Mutating a minibinder against a PLAT domain-containing protein

The target was a PLAT domain-containing protein with this sequence: MAIEWSTHVNTDFYGQDGDYKDNTEKVEFKSGREIEYLKNSLPKKKHTVNLWLKDTGTAKVDGKTEFQHFLDWYETTAKSGTVPCNLTDIITGSGTKQYKVKVTGWTGLRHKEVSLELTEA

The starting binder was: SMSLTEEDIQMIRKQARHLVRKNRHLSERERKRAVREYLLDFWEGFDEKAVLKAVDKYFEEAQ

Here is the predicted structure of the unmutated complex.
Amino acid sequence: MAIEWSTHVNTDFYGQDGDYKDNTEKVEFKSGREIEYLKNSLPKKKHTVNLWLKDTGTAKVDGKTEFQHFLDWYETTAKSGTVPCNLTDIITGSGTKQYKVKVTGWTGLRHKEVSLELTEA
Amino acid sequence: SMSLTEEDIQMIRKQARHLVRKNRHLSERERKRAVREYLLDFWEGFDEKAVLKAVDKYFEEAQ
């Protein structure tokens, strides 16, 4: 059963530059390796992305910041990344895919930059 | 309204960079407007002039 993303949390994901460059720099190798890779690949696709979440008292909804809403959703609804979630396909920007969402860390004193691993379910 | 710290300004600059890339389909004028509006909303409750100064400085430095 796929769940839905929190209505209090944005989905403006952005990726790390290094991962994106590796994919585009291998166009010729990728053509040959993609054919061989498709023949032998069984693993789920994983993507590392980041998300900015508000976490100051100036932007609370129902007594919680966006970051607090996200952590509550992550722990209670997403079961800390074990339940697949419906999201827009992050590669194409359109259509729906199911991802298991795993928090890998965050930084920031006021607003947070949260690191996520999205695994295609 | 709250004042911006240096860490906040660094975050705004990083946000601006990624928002520009995300909105590359827009004209330059529309892209700047979209980035300014997004970051004013994201940083609501903070010094709006300081937020816009950081955003405008990013666009000036991109020249």
């Amino acid at each position: 059963m796929a769940i839905e993303w929190s209505t209090h949390v944005n989905t403006d994901f952005y990726g790390q530059d290094g991962d994106y460059k590796d994919n585009t720099e291998k166009v010729e190798f990728k053509s040959g390796r993609e054919i061989e890779y498709l023949k032998n690949s069984l693993p789920k696709k994983k993507h590392t992305v980041n998300l900015w979440l508000k976490d100051t008292g100036t932007a609370k909804v129902d007594g919680k910041t966006e970051f607090q809403h996200f952590l509550d959703w992550y722990e209670t609804t997403a079961k800390s990344g074990t339940v697949p979630c419906n999201l827009t396909d992050i590669i194409t920007g359109s259509g729906t895919k199911q991802y298991k969402v795993k928090v890998t860390g965050w930084t920031g004193l006021r607003h947070k930059e949260v690191s996520l691993e999205l695994t295609e379910a | 309204s709250m004042s911006l710290t240096e860490e906040d300004i660094q975050m705004i600059r990083k946000q601006a960079r990624h928002l520009v890339r995300k909105n590359r389909h827009l004209s330059e004028r529309e892209r700047k407007r979209a980035v300014r509006e997004y970051l004013l909303d994201f940083w609501e409750g903070f010094d709006e002039k300081a937020v816009l100064k950081a955003v405008d400085k990013y666009f000036e430095e991109a020249q």

All structures and effects on binding described here were computed, not measured.

The first mutant changed M to Q at position 2 in the binder's opening loop, R to A at 21 and K to F at 22 in helix 1, and D to E at 41 in helix 2. The modelled interaction stayed about as strong, so the starting design remained the current lead. Q2 gained a hydrogen bond to target R110, while A21, like the arginine before it, only grazed the target. Positions 22 and 41 lost their salt bridges to target D12 and K54, though the backbone bond to K54 survived. Gains and losses may have cancelled.

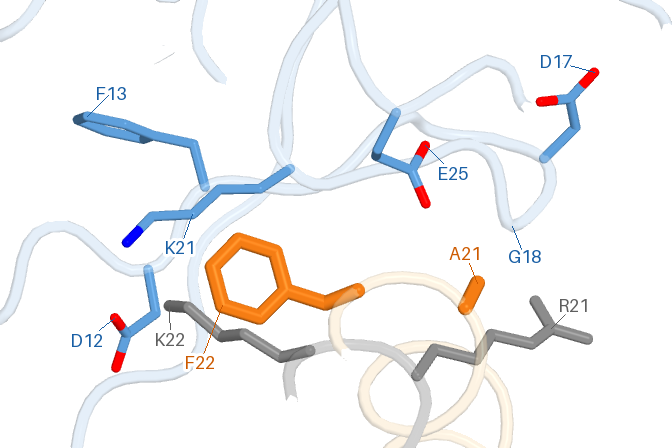
R to A at 21 and K to F at 22 near target D12, D17 and G18, with old side chains gray, new ones orange and target residues blue. Dashes in these pictures mark polar contacts in a single prediction; the description keeps to bonds found in a majority of the models.

The second mutant combined R to E at 21, D to E at 41, F to Y at 42 and E to W at 44. It was predicted to impair binding severely, and no reliable bound arrangement emerged. In the current lead, F42 of helix 2 nestled against target W52, L53, K54 and H111, and E44, in the following loop, met target T58 and A59. Disturbing either could have been costly, but the mutations could not be separated.

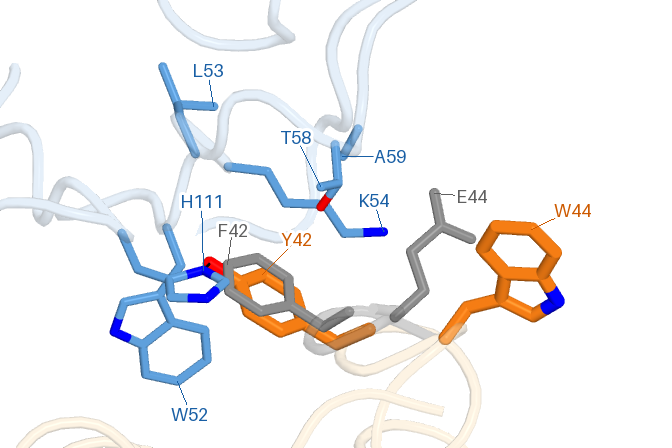
F to Y at 42 and E to W at 44, with target W52, L53, K54, T58, A59 and H111.

Changing only E to K at position 44 made the modelled interaction much weaker and left the binder's placement uncertain. E44 had rested against target A59 and hydrogen-bonded to T58 through the backbone. Lysine could in principle keep a backbone bond, so charge is the likelier explanation: the mutation put a positive group near the target's positive K54.

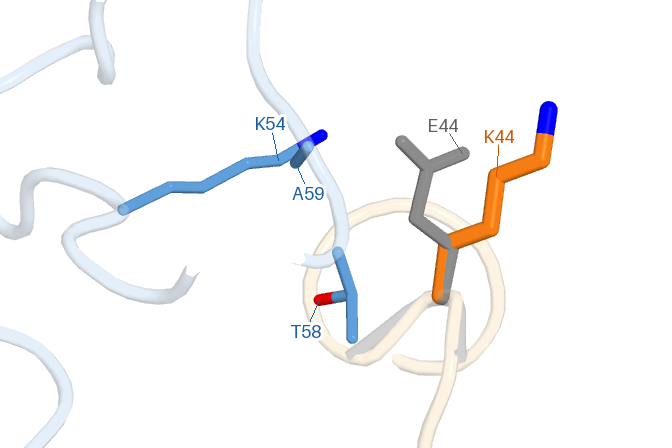
E to K at 44, overlaid on the earlier design's pose beside target K54, T58 and A59.

Next came E to K at position 7, Y to M at 38, F to Y at 42 and F to K at 46. Together they were predicted to impair binding greatly, with no dependable model of the complex. E7 in helix 1 had leaned on target L109, Y38 in helix 2 had hydrogen-bonded to target D12, and the loop residue F46 had lain against target T56 and R110. Both new lysines might have been repelled by R110, though no single cause was isolated.

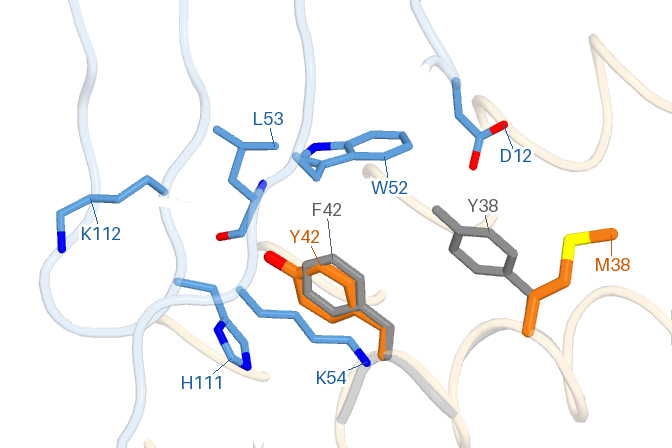
F to Y at 42 and Y to M at 38, overlaid on the earlier pose with target D12, W52, K54 and H111.

With D to Q at position 8, in helix 1, the modelled interaction got far weaker, and the binder found no convincing position. D8 had formed a salt bridge with target R110. Glutamine can hydrogen-bond but is longer and uncharged, which suggests that R110 needed a well-placed negative partner.

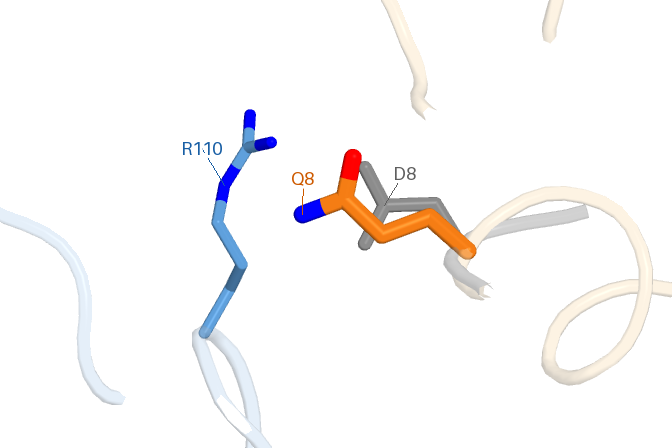
D to Q at 8, overlaid on the earlier pose next to target R110.

The sixth mutant carried M to L at 11, Q to V at 15, F to Y at 42 and E to P at 44. It too was predicted to impair binding heavily, and its pose was unreliable. M11 and Q15 in helix 1 had both pressed on target W52, with M11 also reaching H111. Shorter, branched replacements may have covered those rings poorly, and proline has no backbone NH to donate a hydrogen bond. This was also the third such result involving tyrosine at 42, always alongside other mutations.

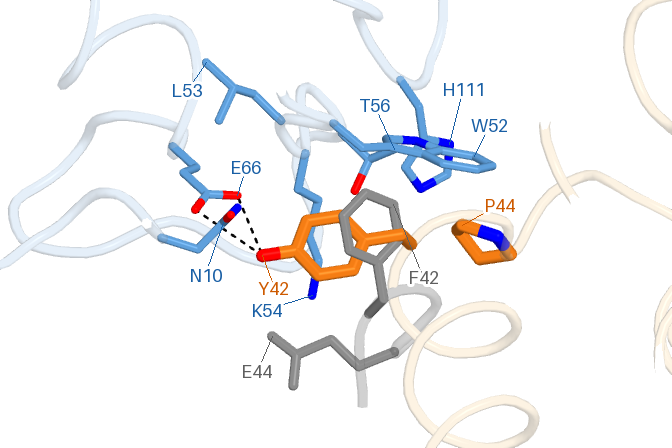
F to Y at 42 and E to P at 44, with target W52, L53, K54, T56 and H111.

Another mutant joined S to D at 3, K to P at 14, Q to L at 15 and H to R at 18. The modelled interaction weakened sharply, leaving no trustworthy contacts to inspect. Previously S3 had made a backbone hydrogen bond to target R110, K14 had paired with target E113, and Q15 and H18 had touched target W52. Proline in the middle of helix 1 is a plausible culprit because it interrupts helical hydrogen bonding, but it was not tested alone.

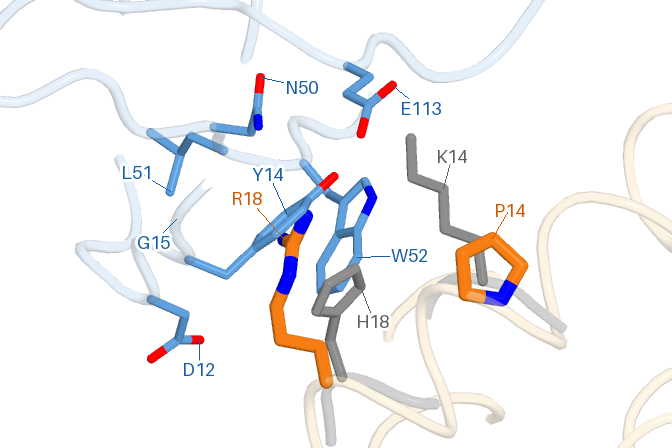
H to R at 18 and K to P at 14, overlaid on the earlier pose with target Y14, W52 and E113.

E to D at position 7 was predicted to improve binding, and this mutant became the current lead. The side chain, near the start of helix 1, kept its charge but became shorter. Where glutamate had leaned on target L109, aspartate only brushed it, so the contacts did not explain the gain.

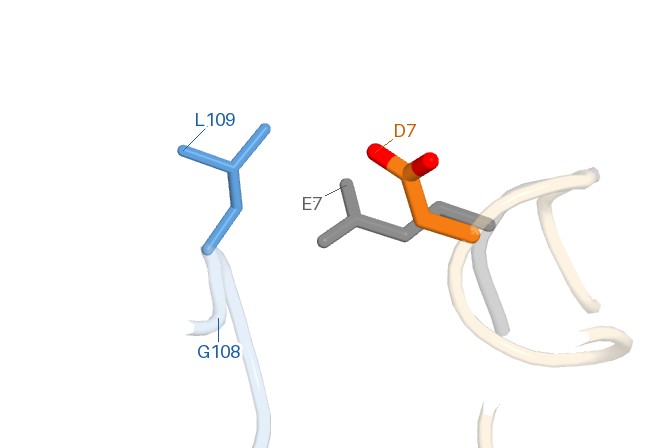
E to D at 7, beside target G108 and L109.

K to I at position 57, in helix 3, made the modelled interaction weaker and was not kept. Neither residue made lasting contact with the target. Any effect was presumably indirect, perhaps because a branched, hydrophobic side chain suited the binder's own helix less well than lysine.

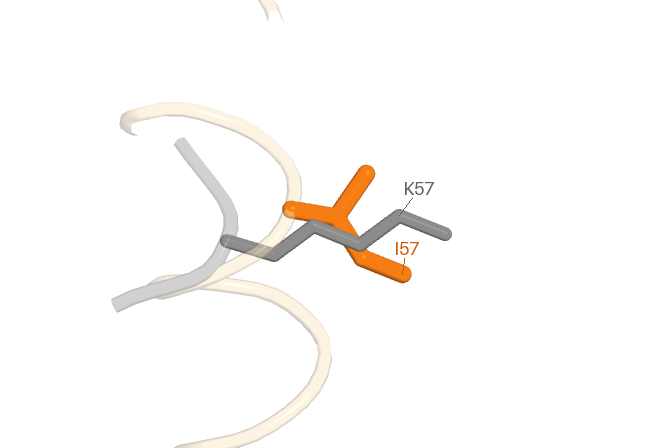
K to I at 57, with no target residue close enough to draw.

With T to I at position 5, in the opening loop, the modelled interaction got stronger, and the mutation joined D7 in the current lead. Threonine had only skimmed target R110, whereas isoleucine settled against both L109 and R110. Binder D7 also gained a hydrogen bond to the backbone of L109. Arginine has a hydrocarbon stalk beneath its charged tip, so together with leucine it probably offered isoleucine a suitable nonpolar patch.

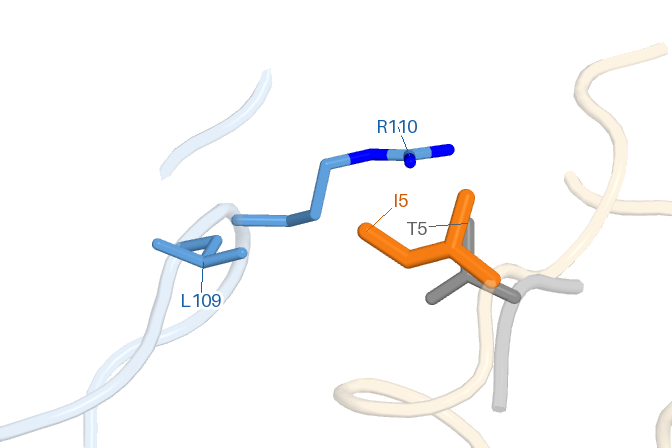
T to I at 5, with target L109 and R110.

Changing K to R at position 32 left predicted binding essentially unchanged, and the current lead stood. This helix 2 position had no persistent contact with the target in either form, and the mutation preserved its positive charge.

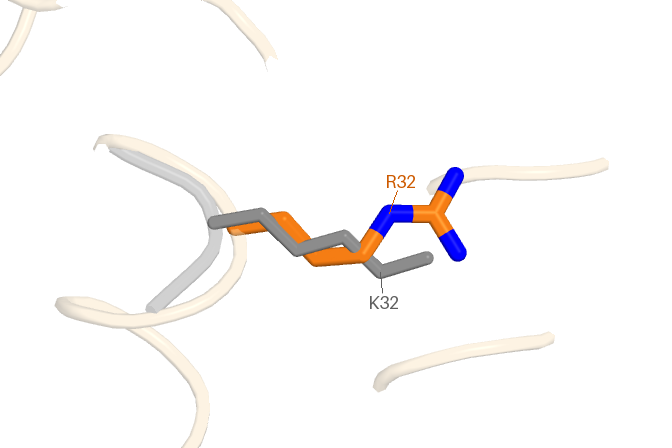
K to R at 32, with no target residue within drawing range.

K to Y at position 14 also made little difference to the modelled interaction and was not adopted. The lysine had touched target W52 and formed a salt bridge with E113. Tyrosine hydrogen-bonded to E113 instead and lay against the target's own Y14. Binder L19 and Y38 gained contact with W52, while I5 and M11 lost contact with target L109 and K112, respectively. Position 14 apparently did not need a positive charge.

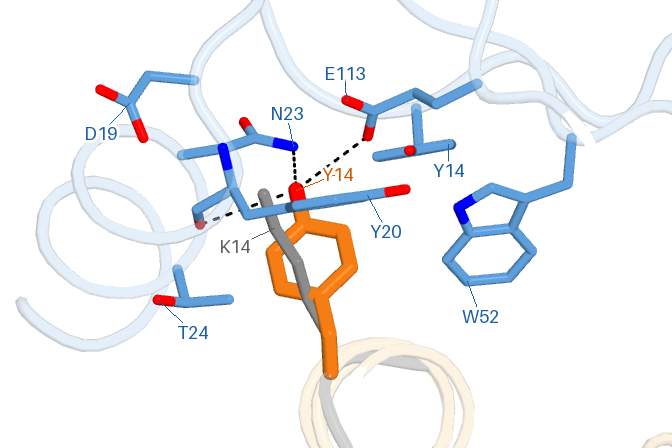
K to Y at binder position 14, with the old binder overlaid on the new pose near target Y14, W52 and E113.

After K to V at position 22, predicted binding was about the same, so lysine stayed. Valine gave up the salt bridge to target D12 and made no steady contact in its place. As the first mutant had hinted, this pairing seemed dispensable, perhaps because water competes well for exposed charges.

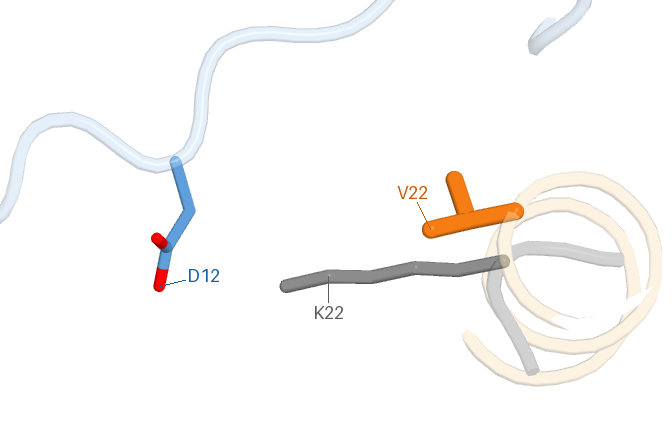
K to V at 22, with target D12.

H to R at position 18 neither improved nor impaired predicted binding appreciably, and the current lead was retained. Histidine had rested on target Y14. Arginine kept that contact, reached target W52 and hydrogen-bonded to the backbone of G15. Its flat charged group can lie against aromatic rings, but the extra contacts brought no clear benefit.

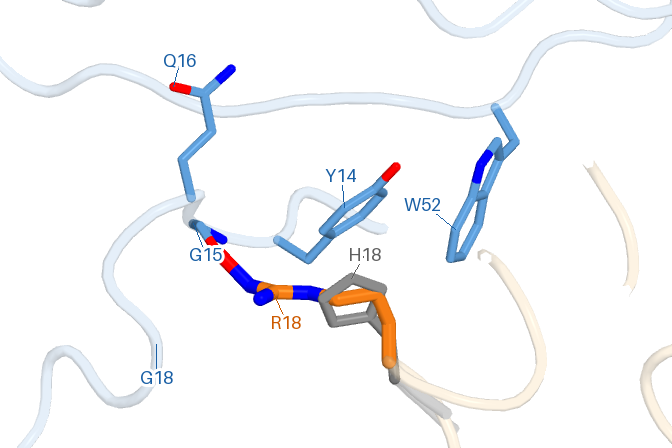
H to R at 18, among target Y14, G15 and W52.

F to Y at position 42, now on its own, was predicted to impair binding severely. Tyrosine still met target W52, K54 and H111 but lost L53. It gained a backbone hydrogen bond to K54 while binder D41 lost one. Farther away, binder I5 and D8 lost packing against target L109 and R110, although D7 and M11 picked up other contacts. The added hydroxyl probably fitted this snug site badly and shifted the binder. It may also have contributed to the earlier results involving Y42.

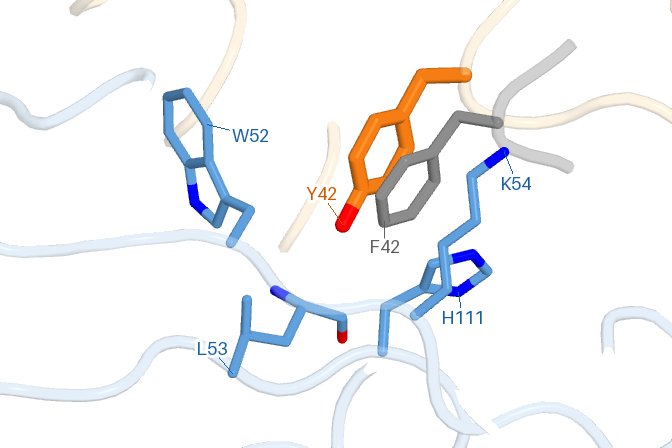
F to Y at 42, surrounded by target W52, L53, K54 and H111.

F to L at the same position made the modelled interaction much weaker as well, so phenylalanine remained. Leucine held on to target H111 alone, and binder M11 lost target W52 and K112 while I5 lost L109. Hydrophobicity alone did not seem sufficient. Taken with tyrosine, this suggested a site that favored the size and flat shape of an unsubstituted phenyl ring.

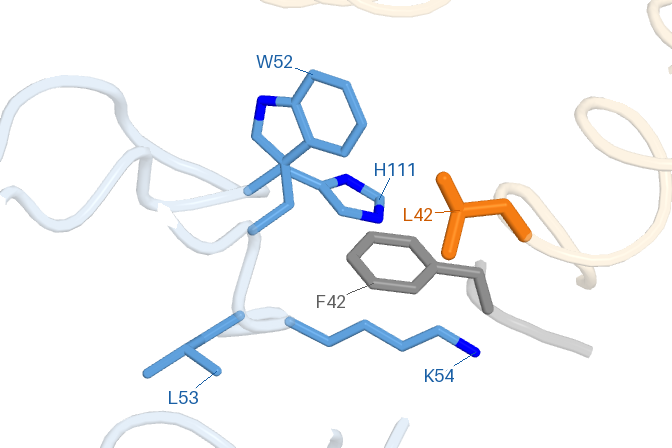
F to L at 42, with target W52, L53, K54 and H111.

The next mutant combined E to Q at 6, K to E at 14, A to V at 16 and Y to K at 38. It was predicted to improve binding and became the current lead. Positions 6 and 16 in helix 1 stayed clear of the target. E14 gave up the salt bridge to target E113 and only grazed W52, and K38 lost tyrosine's faint contact with target D12. Meanwhile binder H18 moved against D12 and hydrogen-bonded to it. That rearrangement may have helped, but no individual mutation could be credited.

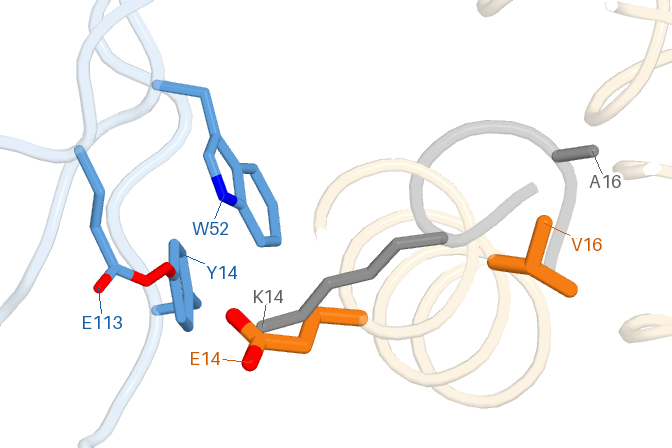
K to E at 14 and A to V at 16, near target Y14, W52 and E113.

A mutant with H to Y at 18, K to R at 22, G to Y at 45 and F to S at 46 made the modelled interaction far weaker and was set aside. Y18 kept target Y14 and W52 but lost D12, although R22 preserved a salt bridge to D12 and binder K38 gained one. In the loop after helix 2, Y45 lost glycine's light contact with target T58, S46 gave up phenylalanine's packing on T56 and H111, and E44 lost a salt bridge to K54. Removing an aromatic ring and a flexible glycine may have unsettled this loop, though position 18 could share the blame.

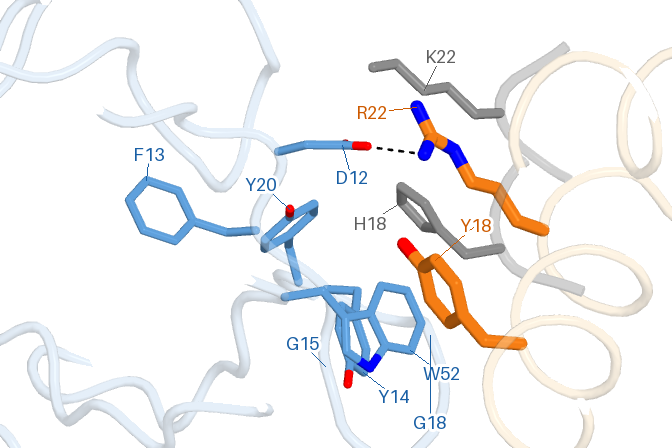
H to Y at 18 and K to R at 22, with target D12, Y14 and W52.

The best design overall was therefore the seventeenth mutant, predicted to bind far better than the start. It carried T to I at 5, E to Q at 6, E to D at 7, K to E at 14, A to V at 16 and Y to K at 38.

Its sequence was: SMSLIQDDIQMIREQVRHLVRKNRHLSERERKRAVREKLLDFWEGFDEKAVLKAVDKYFEEAQ

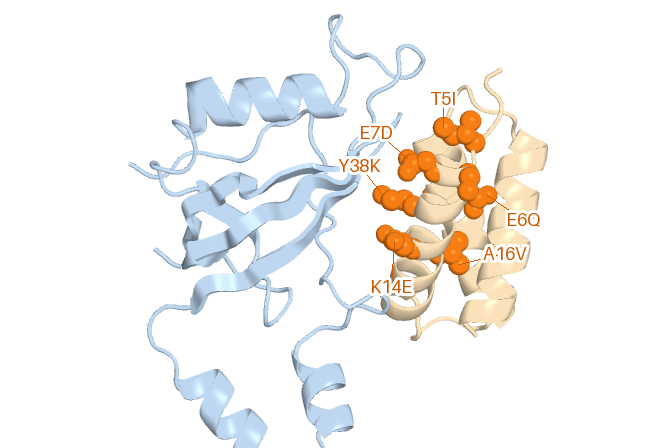
The whole final complex, with the target pale blue, the binder pale orange and side chains that differ from the start as orange spheres.

For this target, the predictions favored phenylalanine at binder position 42 against W52, L53, K54 and H111, acidic residues at 8 and 44 facing R110 and K54, and hydrophobic isoleucine at 5 with a short aspartate at 7 beside the L109 and R110 loop. Binder M11, Q15, W43 and F46 completed the packing around target W52 and H111, though none was tested alone, and H18 linked target D12 to the Y14 and W52 rings. Positions 14, 22 and 32 were more forgiving, and the salt bridges to target E113 and D12 appeared optional. The predictions argued most clearly against tyrosine or leucine at 42, uncharged glutamine at 8 and positive lysine at 44, and also against isoleucine at 57, even though it lay away from the interface.